# Side-chain replacements in a minibinder against an ASCH domain-containing protein

The binder covered a surface of the ASCH domain-containing protein formed by the end of a strand, short helical stretches and a loop near the C-terminus. The loop was acidic, one helix was rich in basic residues, and a nonpolar patch lay between them. Binding was never measured, and all structures and outcomes described here came from computational prediction.

Target sequence: MTDHRDSPERNAMTDDTEDLQDTYPGAGTFRFGDTPELCQYLIGLVRQRKKTATCGAAADFADDPDSMPVVGRCDIAANWDGTPALVIRTTKVQQIRFCDVTEEMALAEGANDSLLGWRKDHKAYFKRNGGFDPEMMLVFEHFTLVEDLAGREL

Starting binder sequence: SIEEFVERYRDEINELGIEDLDLLLEQAEDQAEVSESPDGFFSAIFTYNGKRYRLYKFEGEPLSLDLLEEEEEQ

A model of the two together, with the target as the first chain:
Amino acid sequence: MTDHRDSPERNAMTDDTEDLQDTYPGAGTFRFGDTPELCQYLIGLVRQRKKTATCGAAADFADDPDSMPVVGRCDIAANWDGTPALVIRTTKVQQIRFCDVTEEMALAEGANDSLLGWRKDHKAYFKRNGGFDPEMMLVFEHFTLVEDLAGREL
Amino acid sequence: SIEEFVERYRDEINELGIEDLDLLLEQAEDQAEVSESPDGFFSAIFTYNGKRYRLYKFEGEPLSLDLLEEEEEQ
């Protein structure tokens, strides 16, 4: 029964996940944002090198420790439809209260021109995604863009 | 302090539904959990009339009052 894993088309067939795991072993996949429009907007900011940070509620990582960013690890940001969009590499991770985020951190997320704007957008985001508390713990990460996968087929 | 904060924002706190601010300060005296940051953030978690609240303010933003949960009966 060689059909399980032995088809030449299956072995020779490259999909994005297999190629990327060879190039970026251990990479996880994630999406920015919670709507198609926000996701694609944030991907665009990373492509422009305007976005070099992102954050999420620390509680979201408590049940899935493997999703925690790790300094030095590459991870794949997906388009809303699930296809790979970008490879990033984490350069810094900190756990910090929402209320302690600085303007420098807020500006590094790339989507706001001020800390006030960042707070407005992220309060709204967290309220629609599990609840907002001004002292909630965040996992705040900085990253660099390693590869824009839009130039990559297969 | 919670006392200074309440005096500074008395009218806003009243409009959010805390009507008796002297009673609030009395009830919060031993149990308010206060948190601040250098950027002008202030937060107090306290019990007022059997309900647990967070009152907080970021610099440049409106004051907020959140009901966290009721402790026992209403």
């Amino acid at each position: 029964m060689t059909d399980h894993r032995d088809s030449p088309e299956r072995n020779a067939m490259t999909d994005d996940t297999e190629d990327l795991q060879d190039t970026y072993p251990g990479a996880g996949t994630f999406r920015f944002g919670d709507t198609p429009e926000l996701c694609q907007y944030l991907i665009g900011l990373v492509r422009q090198r305007k976005k070099t940070a992102t954050c999420g509620a620390a509680a979201d990582f408590a049940d899935d420790p493997d999703s925690m960013p790790v300094v030095g690890r590459c991870d794949i940001a997906a388009n809303w439809d699930g296809t790979p969009a970008l490879v990033i590499r984490t350069t810094k991770v900190q756990q910090i209260r929402f209320c302690d985020v600085t303007e420098e951190m807020a500006l590094a997320e790339g989507a706001n021109d001020s800390l006030l704007g960042w707070r407005k957008d992220h309060k709204a985001y967290f309220k629609r995604n599990g609840g907002f508390d001004p002292e909630m713990m965040l996992v705040f990460e900085h990253f660099t863009l390693v590869e824009d996968l839009a130039g990559r087929e297969l | 302090s919670i006392e200074e904060f309440v005096e500074r924002y008395r009218d806003e706190i009243n409009e959010l539904g805390i009507e008796d601010l002297d009673l609030l300060l009395e009830q919060a005296e031993d149990q308010a959990e206060v948190s601040e940051s250098p950027d002008g953030f202030f937060s107090a978690i306290f019990t007022y009339n059997g309900k647990r609240y967070r009152l907080y303010k970021f610099e440049g933003e409106p004051l907020s009052l959140d009901l966290l949960e009721e402790e026992e009966e209403q």

The binder had 74 residues, and every residue numbered 97 or above in this text belongs to the target. Initially, binder Phe41, Tyr56 and Phe58 gathered around target Pro134. Ser35 and Arg54 reached the acidic loop, while Glu61 met the basic helix. Each variant was built from, and compared with, the best design so far, termed the incumbent.

## 1. I45Y/F58Q

When I45Y/F58Q was introduced into the starting design, predicted binding was greatly weakened. Phe58, on strand 3, had lain against target Phe98, Cys99, Arg119, Lys123 and Pro134, whereas Ile45 on strand 2 had no stable contact. The variant could not be placed reliably. Exchanging a broad nonpolar ring for a polar amide was the likelier cause.

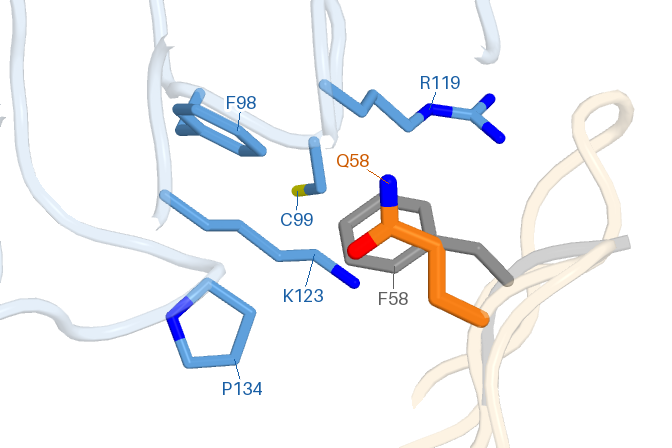
F58Q, overlaid on the earlier pose beside target Phe98, Cys99 and Pro134, with the old side chain gray, the new one orange and target residues blue. Here and below, any dashes link polar atoms that lie close in one sampled model; the text goes by what most predictions agree on, which may be fewer bonds.

## 2. S35R/P62E

For S35R/P62E, the predicted result was improved binding, and the variant became the incumbent. On strand 1, Ser35 had hydrogen-bonded to target Arg97 and Glu135. The longer Arg35 formed a salt bridge with Asp100 and rested against Glu135, which plausibly outweighed its proximity to the like-charged Arg97. Loop position 62 made no lasting contact before or after, although an indirect contribution was not excluded.

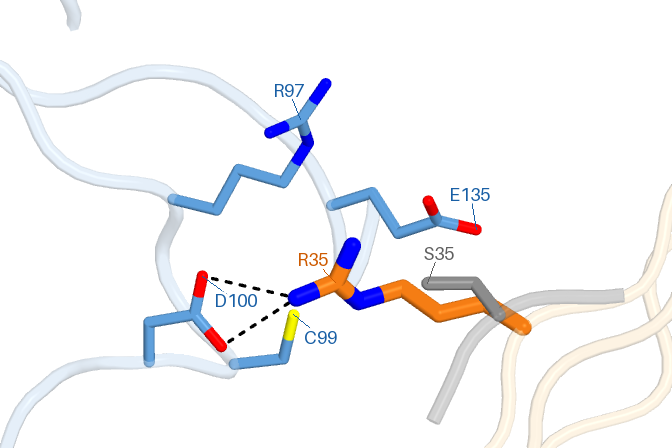
S35R with target Arg97, Cys99, Asp100 and Glu135.

## 3. R35L/F41W/Y56R

R35L/F41W/Y56R appeared highly detrimental to modelled binding, and no dependable pose emerged. Leucine could not retain the salt bridge of Arg35. Tryptophan added bulk on strand 2, where Phe41 had touched target Cys99 and Pro134, and arginine put a charge where Tyr56 had covered Phe132 and Pro134. Any of these could have been responsible.

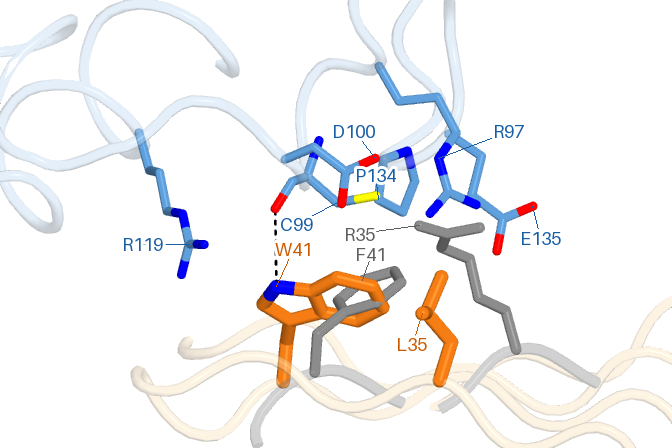
R35L and F41W with target Arg97, Cys99, Asp100, Pro134 and Glu135.

## 4. S43N/Y56I/F58W

The predicted affinity of S43N/Y56I/F58W was far lower than that of the incumbent, and its placement was uncertain. Ser43, on strand 2, had hydrogen-bonded to target Glu135, a geometry that asparagine might not reproduce. Removing one ring from strand 3 and enlarging the other may also have spoiled the fit around Pro134.

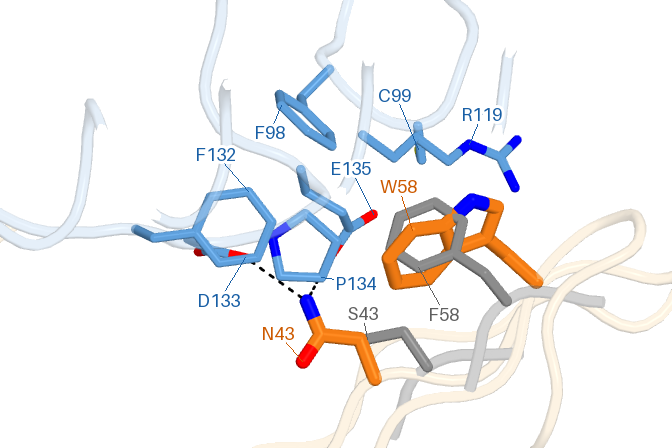
F58W and S43N with target Phe98, Cys99, Pro134 and Glu135.

## 5. R35Y/R54P/F58Y

Against the target, R35Y/R54P/F58Y was predicted to perform much worse than the incumbent. No credible complex was obtained. Arg54, on strand 3, had formed salt bridges with target Asp133 and Glu135; proline removed that charge and, lacking a backbone NH, probably disturbed the sheet. The variant also lost the charge at 35 and added a hydroxyl to the closely surrounded ring at 58.

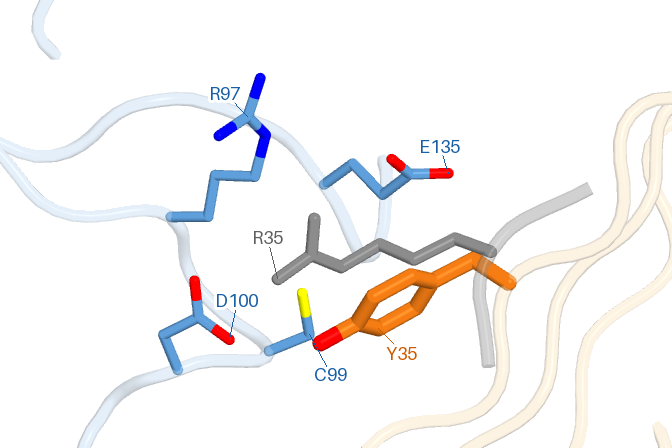
R35Y, overlaid on the earlier pose, with target Arg97, Asp100 and Glu135.

## 6. D30K/A32G/F41Y

Introducing D30K/A32G/F41Y improved predicted binding, and these replacements were carried forward. Tyr41 kept the contacts of phenylalanine with target Cys99 and Pro134, while also packing against and hydrogen-bonding to Glu135. Arg54 now lay against Glu135 in place of Arg35. Positions 30 (helix 2) and 32 (a loop) stayed off the interface, so the new hydroxyl offered the most direct explanation, though it was not tested alone.

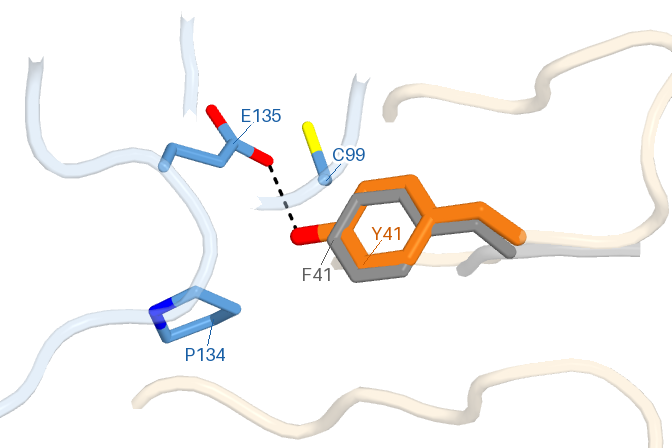
F41Y with target Cys99, Pro134 and Glu135.

## 7. S43A/R54H/Y56F

For S43A/R54H/Y56F, the prediction was a severe loss of binding, with no well-defined pose. Alanine removed the hydroxyl that had bonded to target Glu135. Histidine, shorter than arginine and mostly neutral, was unlikely to sustain the salt bridges to Asp133 and Glu135. Phe56 still offered a ring for Pro134, which suggested that the damage lay mainly at the acidic loop.

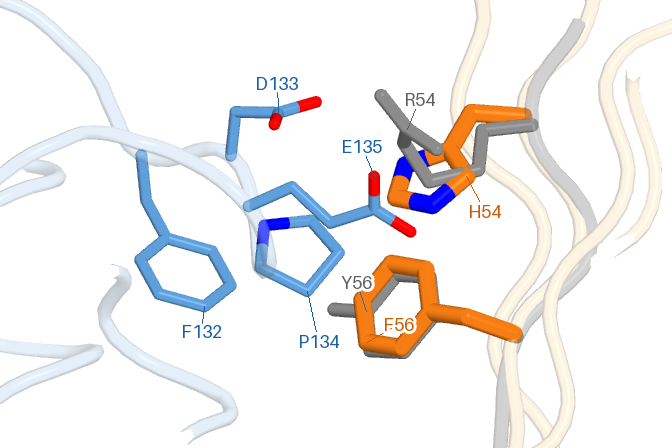
R54H and Y56F, overlaid on the earlier pose, with target Phe132, Asp133, Pro134 and Glu135.

## 8. Y41W/R54H

Y41W/R54H appeared strongly unfavorable for predicted binding. The replacements removed both the Tyr41 hydroxyl and the Arg54 charge, each a partner of target Glu135, and the binder's position became unresolved. Tryptophan may also have been too large to sit against Cys99 and Pro134.

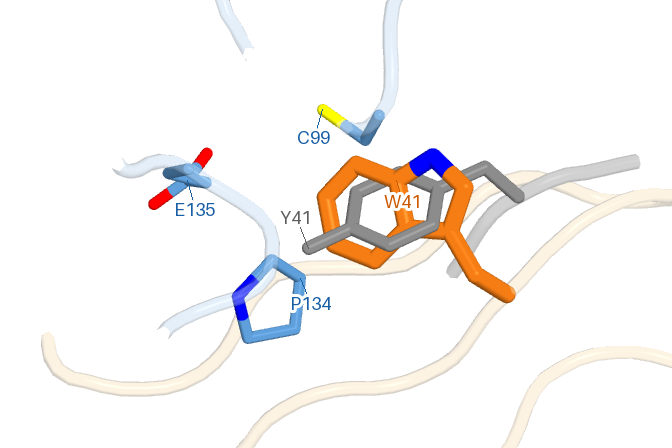
Y41W with target Cys99, Pro134 and Glu135.

## 9. S43T/R54H

The computed affinity of S43T/R54H fell well below that of the incumbent, again without a trustworthy pose. Threonine retained a hydroxyl that could in principle have reached target Glu135. This pointed to the loss of Arg54, shared with variants 7 and 8, although the added methyl group at 43 might also have interfered.

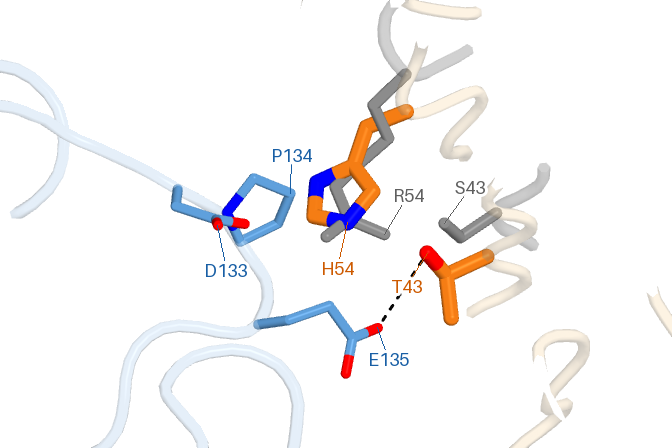
R54H and S43T with target Asp133, Pro134 and Glu135.

## 10. Y41K/F58L/L68H

Y41K/F58L/L68H was predicted to perform far worse than the incumbent, and the binder shifted on the target. Lys41 kept Cys99 but lost Pro134 and Glu135, and brought its charge near Arg97. Leu58 reached only Cys99 and Arg119, while His68, in a loop, lost a marginal contact with Asp133. Arg35 switched from Asp100 to Glu135, Arg54 bonded to the Phe132 backbone, and Ser43 released Glu135. These rearrangements apparently failed to compensate for the missing rings.

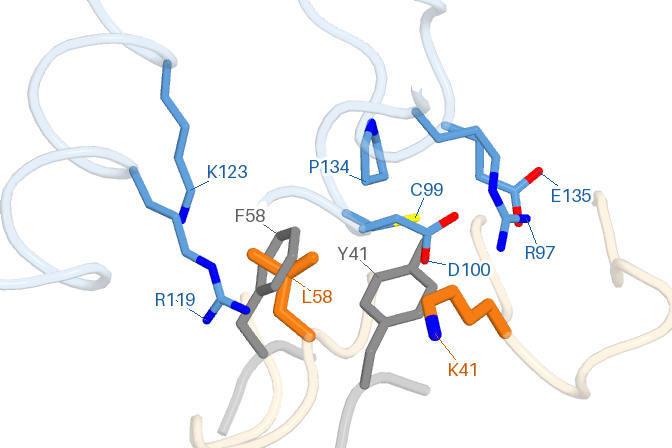
F58L and Y41K with target Arg97, Cys99, Arg119, Pro134 and Glu135.

## 11. R35E/F58A

When R35E/F58A was introduced, modelled binding deteriorated sharply and the complex could not be defined. Alanine stripped away the ring that had covered the target's nonpolar patch. Glutamate at 35 might have suited Arg97, but it also set a negative charge near Asp100, the former partner of Arg35.

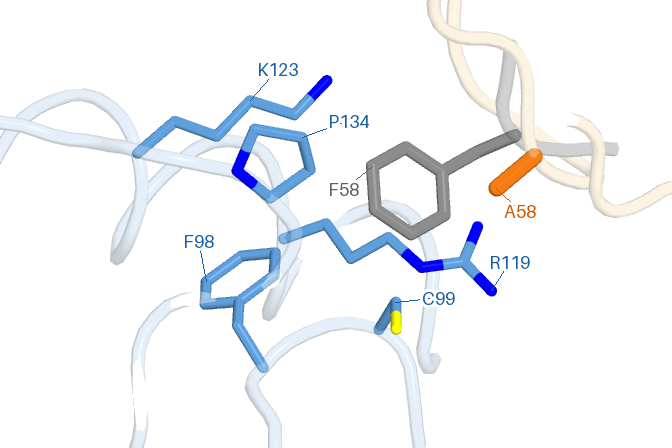
F58A, overlaid on the earlier pose, with target Phe98, Cys99, Arg119, Lys123 and Pro134.

## 12. L25I/E61M

For L25I/E61M, the prediction was stronger binding, making this variant the incumbent. Glu61, in a loop, had touched target Leu116 and formed salt bridges with Arg119 and Lys123. Met61 instead lay against all of these and Lys120, probably exploiting the hydrocarbon stems of the basic side chains.

Lys123 left Phe58 but gained hydrogen bonds to Tyr56 and Ser64, and Arg119 bonded to the backbone of Asp39, so the target's charges still had polar partners. Position 25, in helix 2, remained out of contact, and its contribution was not separated.

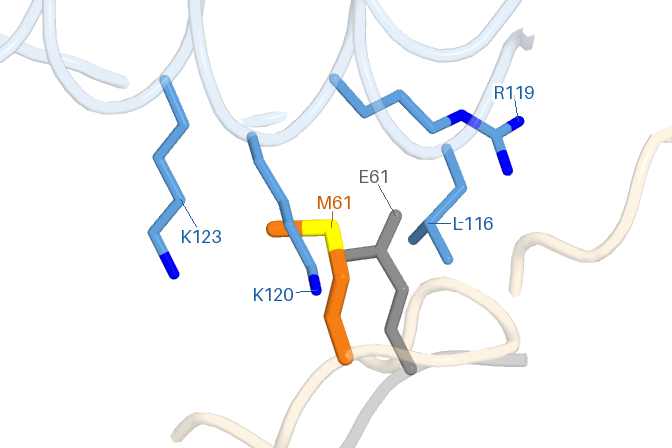
E61M with target Leu116, Arg119, Lys120 and Lys123.

## 13. Y56I/E59V

Y56I/E59V appeared very damaging to predicted binding, leaving no convincing pose. Isoleucine lacked both the ring that had covered target Phe132 and Pro134 and the hydroxyl that had engaged Lys123. Glu59, in a loop, had only grazed Leu116, so position 56 was the more probable source of the loss.

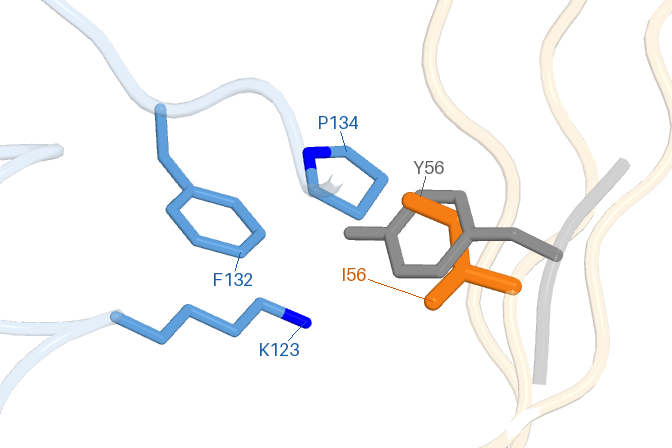
Y56I with target Lys123, Phe132 and Pro134.

## 14. R35S/M61E

The expected affinity of R35S/M61E, which restored two starting residues, was lower than the incumbent's. Arg35, by then paired with target Glu135, gave way to a serine bonded to Arg97. Glu61 recovered its salt bridges but did not reach Lys120. Although Phe58 regained Lys123 and the Glu59 backbone bonded to Arg119, Asp39 lost Arg119 and Tyr56 lost Lys123 and Phe132. The result supported Arg35 and Met61 jointly, without distinguishing between them.

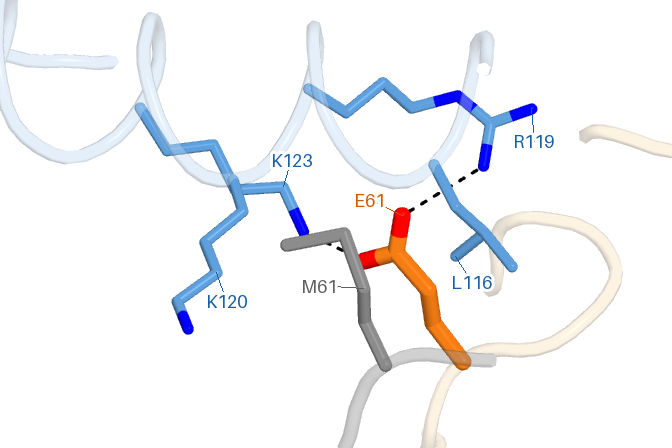
M61E with target Leu116, Arg119, Lys120 and Lys123.

## 15. G40D/Y41E

In the model, G40D/Y41E performed far worse than the incumbent and found no settled position. Glutamate removed the Tyr41 ring and placed a negative charge beside target Glu135, where repulsion was likely. Gly40, on strand 2, had only brushed Arg119, and a side chain there may have strained the backbone.

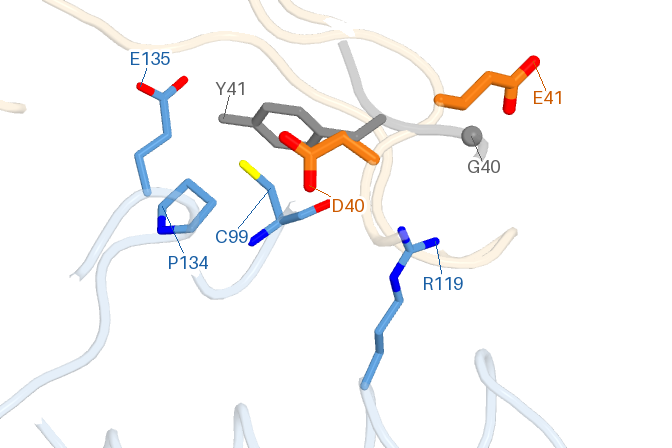
Y41E and G40D, overlaid on the earlier pose, with target Cys99, Arg119, Pro134 and Glu135.

## 16. Y41Q/R54I/F58M

Introducing Y41Q/R54I/F58M greatly weakened predicted binding, and the pose was indeterminate. All of the replaced side chains had touched target Pro134. Flexible glutamine and methionine presumably substituted poorly for flat rings, and isoleucine could not pair with Asp133 or Glu135.

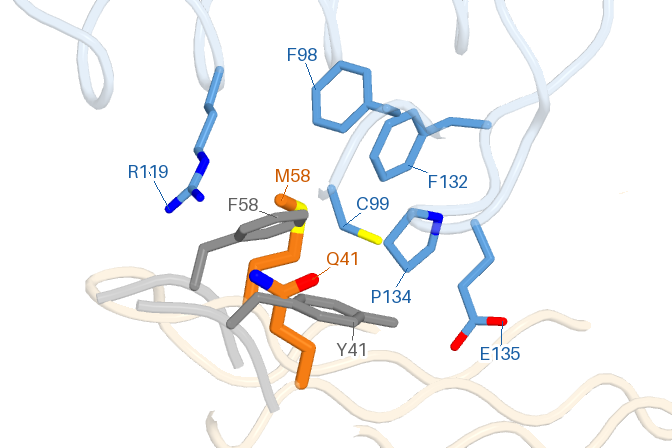
F58M and Y41Q with target Phe98, Cys99, Pro134 and Glu135.

## 17. R54N/F58L/E59D

For R54N/F58L/E59D, the prediction was much poorer binding, with no reliable placement. Asparagine lacked the reach and charge with which Arg54 had held the target's acidic loop, and leucine offered less surface than Phe58, as in variant 10. Shortening the peripheral Glu59 probably mattered less.

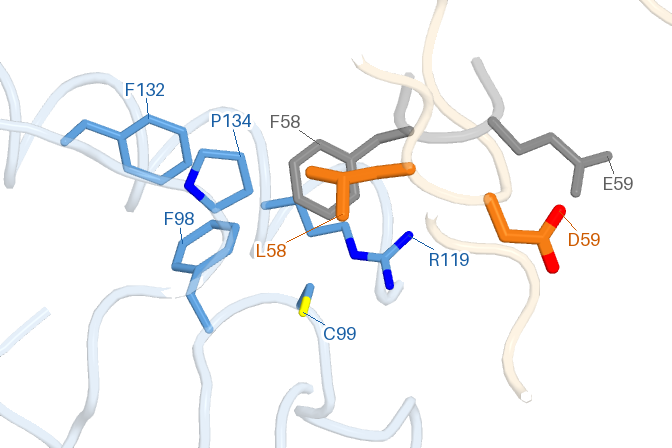
F58L and E59D with target Phe98, Cys99, Arg119 and Pro134.

## Best design and target preferences

Variant 12 was the best design overall, carrying L25I/D30K/A32G/S35R/F41Y/E61M/P62E. Its interface was modelled with confidence, and its predicted binding was far better than that of the starting design.

Final binder sequence: SIEEFVERYRDEINELGIEDLDLLIEQAEKQGEVRESPDGYFSAIFTYNGKRYRLYKFEGMELSLDLLEEEEEQ

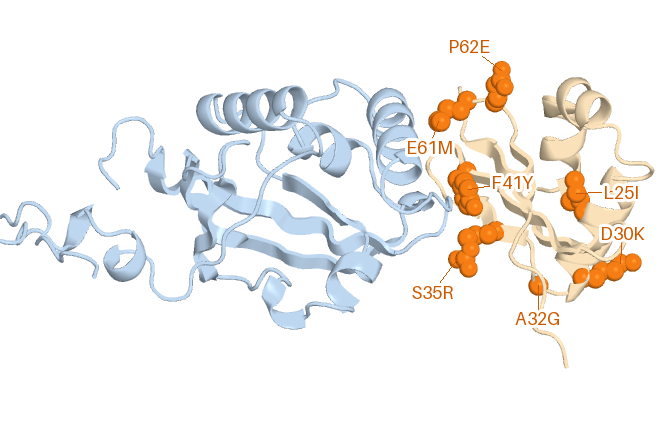
The final complex, with the target pale blue, the binder pale orange and side chains that differ from the start as orange spheres.

Because replacements were always combined, preferences at single positions remained inferences. The predictions favored an aromatic cluster of binder Tyr41, Tyr56 and Phe58 around target Pro134 and the neighboring Phe98, Cys99 and Phe132. At the acidic loop, they favored Arg54 spanning Asp133 and Glu135, with Arg35 and the hydroxyls of Tyr41 and Ser43 also engaging Glu135. Along the basic helix, they favored a long nonpolar side chain, Met61, with hydrogen bonds supplied by Tyr56, Ser64 and the Asp39 backbone.

The predictions argued against tryptophan or a charged residue at 41, and against replacing Ser43, Arg54, Tyr56 or Phe58. Every variant that did so fared far worse, including those in which the replacement at that position was chemically conservative.